# Designing an antibody Fv against an HNH motif protein

The target is an HNH endonuclease signature motif containing protein from Actinomycetes.

Target sequence: SVPLDLGRKHRLVKPHQRRALIARDRGCAFPSCHLPPRWTDAHHVIHWKDGGPTDLHNLVLLCRRHHRVIHHSHWDIRMINGLPHFLPPSWLDHTRTPRRNTLHTQHL

Starting Fv: VH: EVQLVESGGGLVQPGGSLRLSCAASGFDLYDYNMHWVRQAPGKGLEWVASILPYYGSTYYADSVKGRFTISADTSKNTAYLQMNSLRAEDTAVYYCARDEPPKGLDYWGQGTLVTVSS VL: DIQMTQSPSSLSASVGDRVTITCRASQSISSYLAWYQQKPGKAPKLLIYSASSLQSGVPSRFSGSRSGTDFTLTISSLQPEDFATYYCQQNYITPGTFGQGTKVEIK

A model of the two together, with the target as the first chain:
Amino acid sequence: SVPLDLGRKHRLVKPHQRRALIARDRGCAFPSCHLPPRWTDAHHVIHWKDGGPTDLHNLVLLCRRHHRVIHHSHWDIRMINGLPHFLPPSWLDHTRTPRRNTLHTQHL
Amino acid sequence: EVQLVESGGGLVQPGGSLRLSCAASGFDLYDYNMHWVRQAPGKGLEWVASILPYYGSTYYADSVKGRFTISADTSKNTAYLQMNSLRAEDTAVYYCARDEPPKGLDYWGQGTLVTVSS
Amino acid sequence: DIQMTQSPSSLSASVGDRVTITCRASQSISSYLAWYQQKPGKAPKLLIYSASSLQSGVPSRFSGSRSGTDFTLTISSLQPEDFATYYCQQNYITPGTFGQGTKVEIK
């Protein structure tokens, strides 16, 4: 089998990693976003240029809109118990309580 | 007004090459996922390739991997499908389509016919 | 890949009839399904997205519904201009696979 974590040797997310991210995130991971995996791509939590590895614990699926939000705001991403959580900027929530998207796990 | 205009189709012998173009107007190609979908005569719709210009990602159907290359030139607002090693079964009308979340393929071009025949 | 099984392959109906077309996904796709209409010689046109949301400019006689992995397109009162082939497409993951199509013919 192919390892799920590629470290610093590979910047690009491989197909087997994308499948694992889809199984974990089930769509855009940003809180309250309903977009399915079709409209997402993998985002390095610690950016590649800043030394971030291409590992599942450093990758999260985001849609284009929320990828732009992360790049242009003070939202932070934190992996807690292997799951992505988002810390809002202080002006929005001074406690910066971590938030998680639970919409993709709610089914009939 | 959103428009997609395909061009570059034609008659080609097996093993030959063609490059299809999809000129977009009314929106910025960089902001949308774009797809090529083909339809063989009298048959249904078949996804061929996708490009996600914002992310720089491309995807291909197994039937075309290694032979087709999708690309985009955002400065010309145009997507391309380079088709190499063409086979008779690639004969189809090729459509480009814009992908608008959460809708899917909300705008399609008129299609361009590719015929692969001796 | 997610397979979409569409039925029937074709049907004949009279103007004014209620027409129902179904699509079944091989696994859960939540509500991420679109319906397209294609007339001969024309590109497909989006009708329904997210299983039940009507695209702008589409007549209200078209509706969509979901029950688990089964999806239905309904035309409540068939009009002469509805004579076309209809396709479903799953929008959950890439590749966005299509059903094989349903040709609607007027008797």

Every structure and effect described here is a model's prediction, plausible but untested by experiment.

## The heavy-chain loops

Our first trial, H:Y54N/H:D99S, is predicted to be severely damaging. (H: and L: mark the antibody chains, each numbered sequentially; target residues have no prefix.) H:Tyr54 lies against Arg64, His67 and Arg68 and hydrogen-bonds to His67, while H:Asp99 pairs with Arg38 and hydrogen-bonds to Trp39. The variant has no reliable binding pose, perhaps from losing the ring, the charge or both.

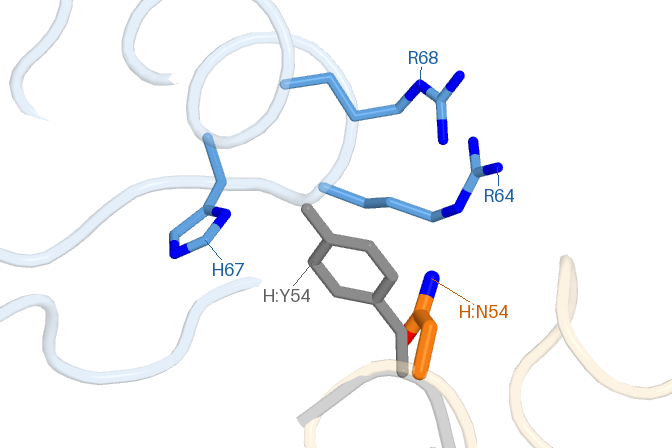
H:Y54N overlaid on the earlier pose near Arg64, His67 and Arg68, with the old side chain gray, the new one orange and target residues blue. The close-ups each come from a single predicted structure, whose polar contacts are dashed; the discussion ignores those that don't recur across predictions.

H:P101L/H:P102Y is also predicted to be very damaging. In CDR-H3, H:Pro101 rests on Leu35 and Trp39, which H:Pro102 only grazes. Prolines restrain a backbone, so replacing both may loosen the loop, though the model settles on no pose that could show this.

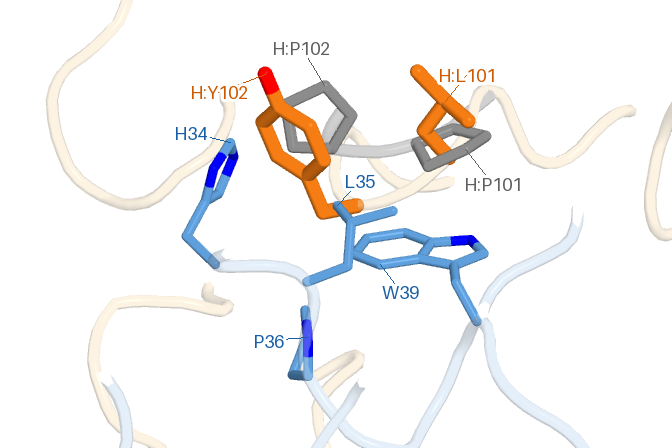
H:P101L/H:P102Y overlaid on the earlier pose near His34, Leu35, Pro36 and Trp39.

With H:Y54V/H:P101S, the prediction is again heavy damage and an uncertain pose. Valine cannot supply the tyrosine's hydrogen bond to His67, and serine offers Leu35 and Trp39 little nonpolar surface. Either could be responsible.

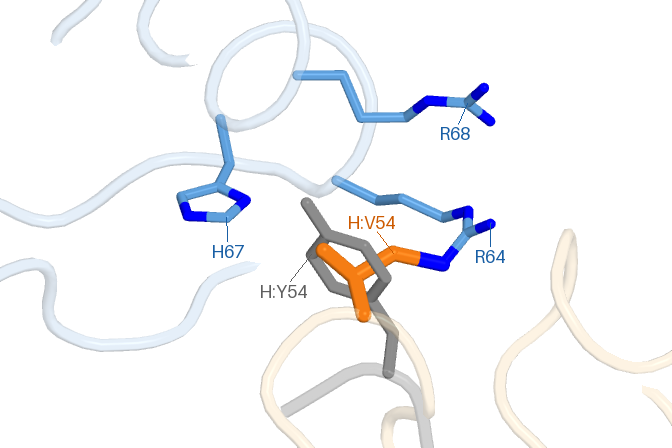
H:Y54V beside Arg64, His67 and Arg68.

The single substitution H:L52K is predicted to be strongly damaging. H:Leu52, in CDR-H2, only brushes Thr40 and Asp41, so lost contacts hardly explain why the variant finds no convincing pose.

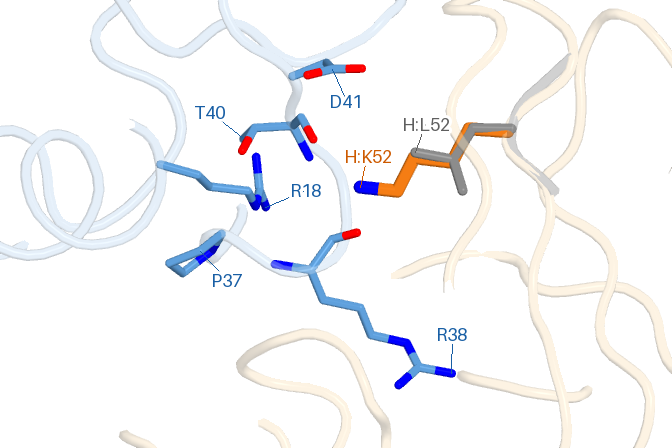
H:L52K overlaid on the earlier pose near Arg18, Pro37, Arg38, Thr40 and Asp41.

## The His34–Trp39 loop and its surroundings

Next, H:N33K/L:Y32W is predicted to be severely damaging, leaving no dependable pose. H:Asn33 sits at the edge of Arg38 and Trp39, and L:Tyr32 lies on Pro36 and hydrogen-bonds to the His34 backbone. A lysine near Arg38 could be repelled, but this pair cannot assign blame.

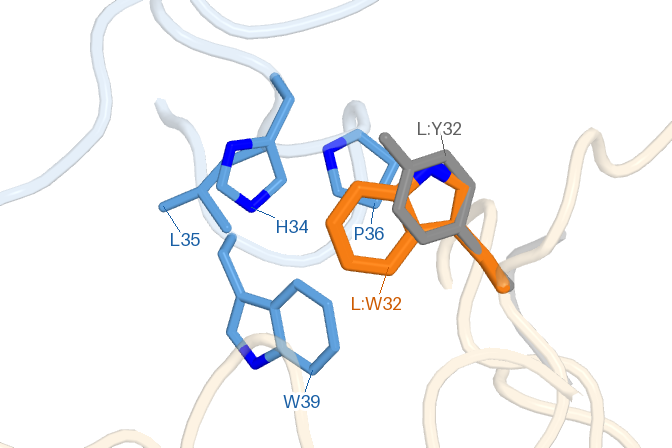
L:Y32W overlaid on the earlier pose near His34, Leu35, Pro36 and Trp39.

L:S30D is predicted to be tolerated, with no real gain. The serine has no lasting target contact and the aspartate merely skims His107, which suggests a peripheral position. We keep the serine.

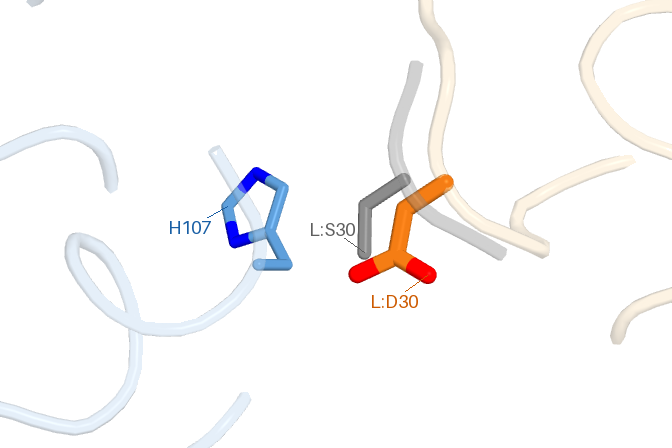
L:S30D beside His107.

For H:Y54I/L:Y32F, the model predicts a very damaging effect and cannot place the antibody with confidence. Both substitutions remove a hydroxyl, from tyrosines that bond to His67 and the His34 backbone. Every replacement of H:Tyr54 so far has fared badly, though always alongside another change.

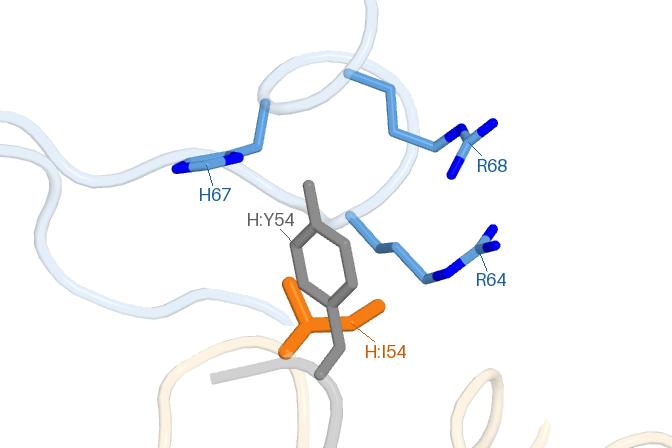
H:Y54I overlaid on the earlier pose near Arg64, His67 and Arg68.

H:Y59A/L:Y92L is likewise predicted to be highly damaging, with no trustworthy pose. H:Tyr59 makes only glancing contact with Arg18 and Asp41, whereas L:Tyr92 covers Pro36 and Pro37 and shares a backbone hydrogen bond with Arg38. Aromatic rings stack well on prolines, so leucine may be a poor stand-in, although the alanine could matter too.

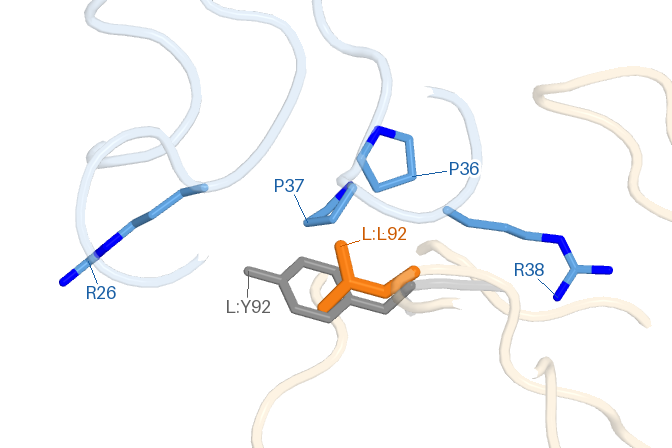
L:Y92L overlaid on the earlier pose near Arg26, Pro36, Pro37 and Arg38.

The pair H:N33S/L:N91M is predicted to be tolerated, about level with the running best. Methionine keeps L:Asn91's packing against Arg38 and Trp39 but gives up its hydrogen bond to Arg38. H:Ser33 loses steady contact with the target, while H:Tyr55 picks up Arg64. That hydrogen bond appears dispensable here, but neither substitution is kept.

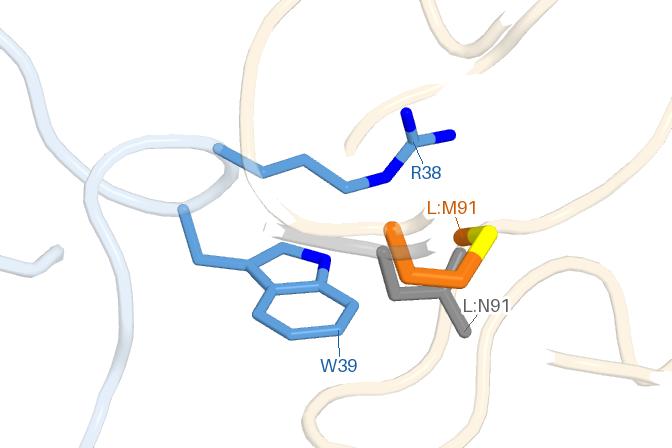
L:N91M beside Arg38 and Trp39.

H:P102L, on its own, is predicted to be severely damaging. The proline scarcely meets Leu35 and Trp39, yet without it the pose becomes uncertain. Its value probably lies in shaping CDR-H3.

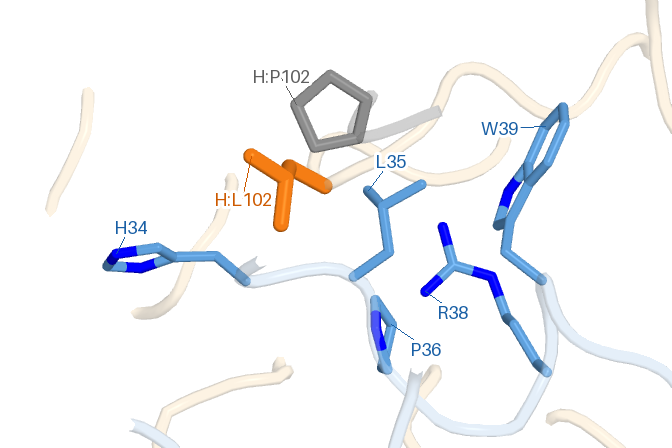
H:P102L beside His34, Leu35, Pro36, Arg38 and Trp39.

## Asp41, the Arg64 helix and the neighboring loop

H:L52K/H:Y55F is predicted to be advantageous and becomes the running best. H:Tyr55 lay against Asp41 and hydrogen-bonded to the Leu62 backbone; phenylalanine gives up that bond but spreads across Asp41, Cys63, Arg64 and His67. H:Lys52 reaches the backbone of Arg38 and Thr40 with hydrogen bonds, despite approaching the like-charged Arg18.

Recall that this lysine alone was very damaging in the model. Perhaps removing the hydroxyl lets the loop settle where lysine fits, but we have not seen phenylalanine by itself.

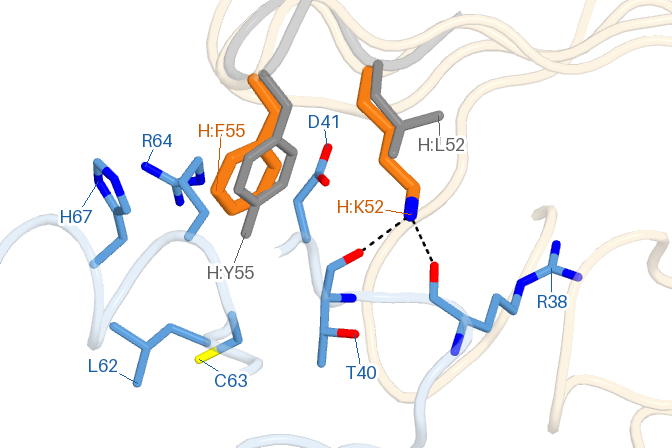
H:L52K/H:Y55F beside Arg38, Thr40, Asp41, Leu62, Cys63, Arg64 and His67.

On this background, H:P102R is predicted to be damaging. Arginine reaches His34, and H:Asn33 and H:Glu100 gain hydrogen bonds to Arg38. However, H:Pro101 leaves Leu35, H:Asp99 loses its hydrogen bond to Trp39, and H:Asp31 loses a salt bridge to Arg68. This rearrangement again suggests that the proline positions its neighbors.

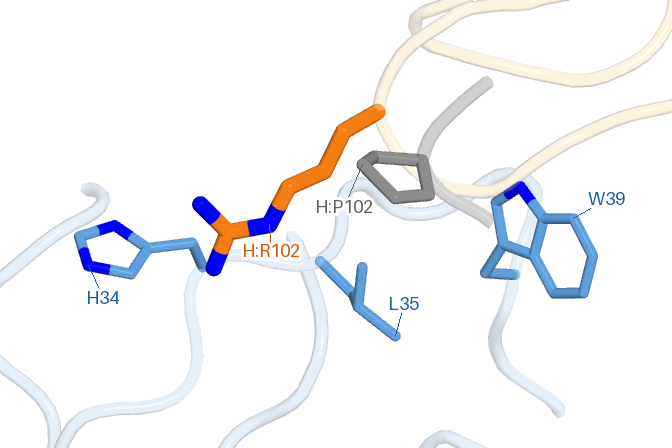
H:P102R beside His34, Leu35 and Trp39.

Heavy damage is predicted for H:F55I/H:G104A, which yields no credible pose. Branched isoleucine may fail to cover the patch from Asp41 to His67 as the flat ring does. Alternatively, alanine may crowd CDR-H3 where H:Gly104 just reaches Trp39.

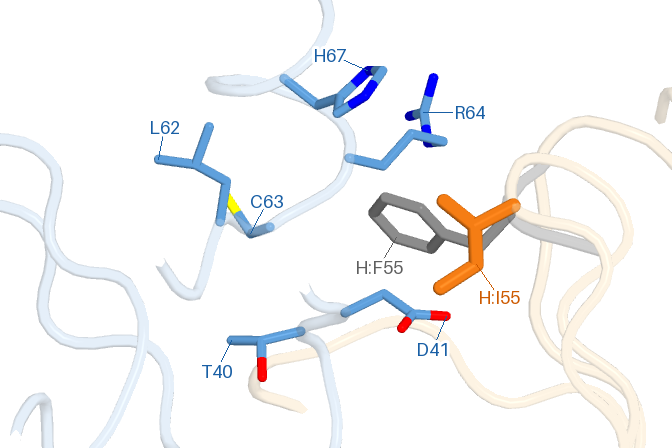
H:F55I overlaid on the earlier pose near Thr40, Asp41, Leu62, Cys63, Arg64 and His67.

## Around Arg38 and Trp39

H:Y30F/L:Y32W is predicted to be advantageous, and we carry both substitutions forward. H:Phe30 only grazes Arg68, as the tyrosine did. L:Trp32 trades the hydrogen bond to His34 for broader packing across Leu35, Pro36 and Trp39. The larger ring on this nonpolar patch is the likelier source of the gain, though it is not isolated. Its earlier poor showing may therefore reflect H:N33K or the different background.

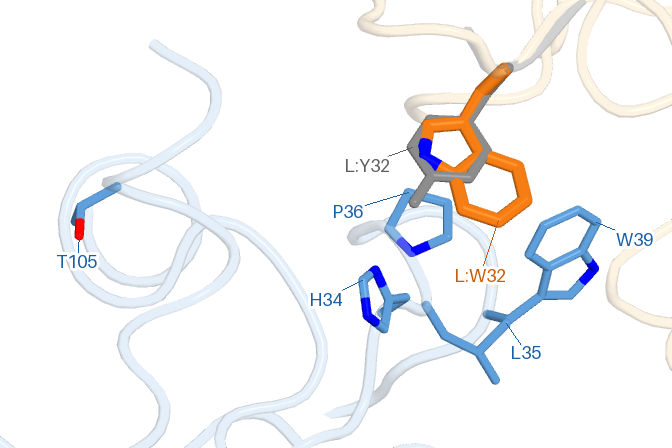
L:Y32W beside His34, Leu35, Pro36, Trp39 and Thr105.

H:N33D is predicted to be advantageous too, giving a new running best. Like the asparagine, aspartate makes only slight contact with Arg38 and Trp39. Meanwhile H:Lys52 is no longer close to Arg18 and loses its bond to Thr40. A negative charge may suit the surroundings of Arg38 and help orient the lysine, although no new salt bridge to the target appears.

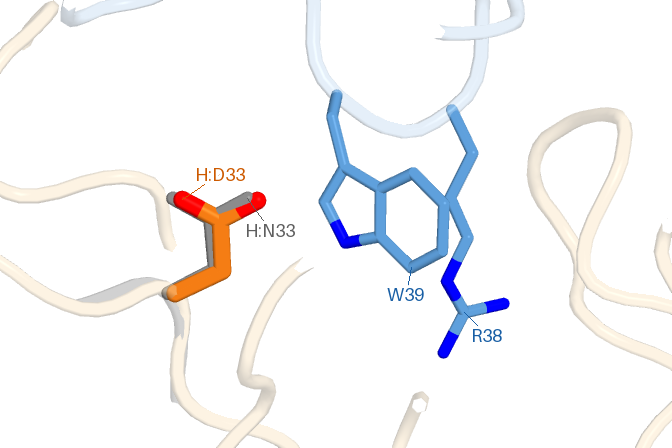
H:N33D beside Arg38 and Trp39.

H:D99R/L:Q90S is predicted to be severely damaging and is discarded. Arginine replaces the salt-bridge partner of Arg38 with a like charge, while L:Gln90 had only marginal contact with that residue. Charge reversal is the natural suspect, but with two changes and no reliable pose, this remains an inference.

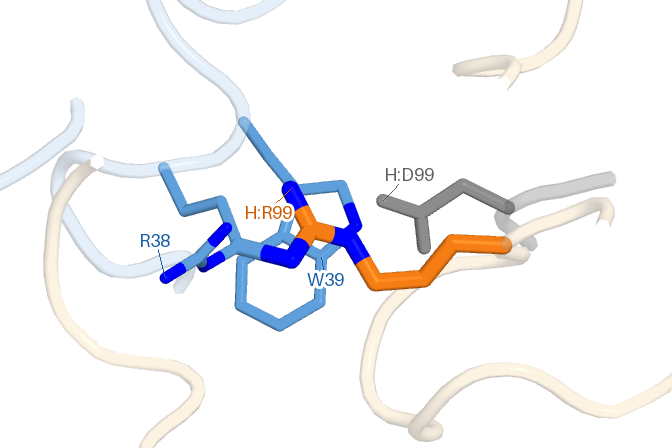
H:D99R beside Arg38 and Trp39.

## What this target wants

The overall best design carries H:Y30F/H:N33D/H:L52K/H:Y55F/L:Y32W. It is predicted to be far better than the start, with a confidently modelled interface.

Final Fv: VH: EVQLVESGGGLVQPGGSLRLSCAASGFDLFDYDMHWVRQAPGKGLEWVASIKPYFGSTYYADSVKGRFTISADTSKNTAYLQMNSLRAEDTAVYYCARDEPPKGLDYWGQGTLVTVSS VL: DIQMTQSPSSLSASVGDRVTITCRASQSISSWLAWYQQKPGKAPKLLIYSASSLQSGVPSRFSGSRSGTDFTLTISSLQPEDFATYYCQQNYITPGTFGQGTKVEIK

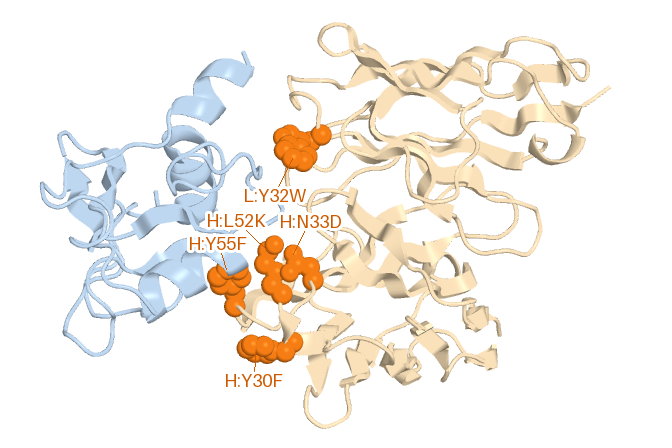
The final complex, with the target pale blue, the binder pale orange and side chains that differ from the start as orange spheres.

On the target's Leu35–Trp39 stretch, the predictions favor rings over the nonpolar surface: L:Trp32, L:Tyr92 and H:Pro101, with L:Ile93 reaching Ile22 and Pro37. Around Arg38 they favor acids, H:Asp99 as a direct partner and H:Asp33 nearby. L:Asn91 packs on Arg38 and Trp39, a job methionine also seems able to do.

Along the Arg64 helix, they favor aromatic H:Tyr54 and H:Phe55, with acidic H:Asp31 pairing with Arg64 and Arg68, and small, polar H:Ser57 bonding to nearby Asp41. H:Lys52 bonds to the Arg38 backbone, but is favored only in the company of H:Phe55.

The predictions argue against replacing H:Pro102, however slight its contacts. Less firmly, since these changes came in pairs, they argue against replacing H:Pro101, swapping the interface aromatics for smaller, nonaromatic side chains, or placing positive charge at heavy-chain positions 33 and 99, beside Arg38.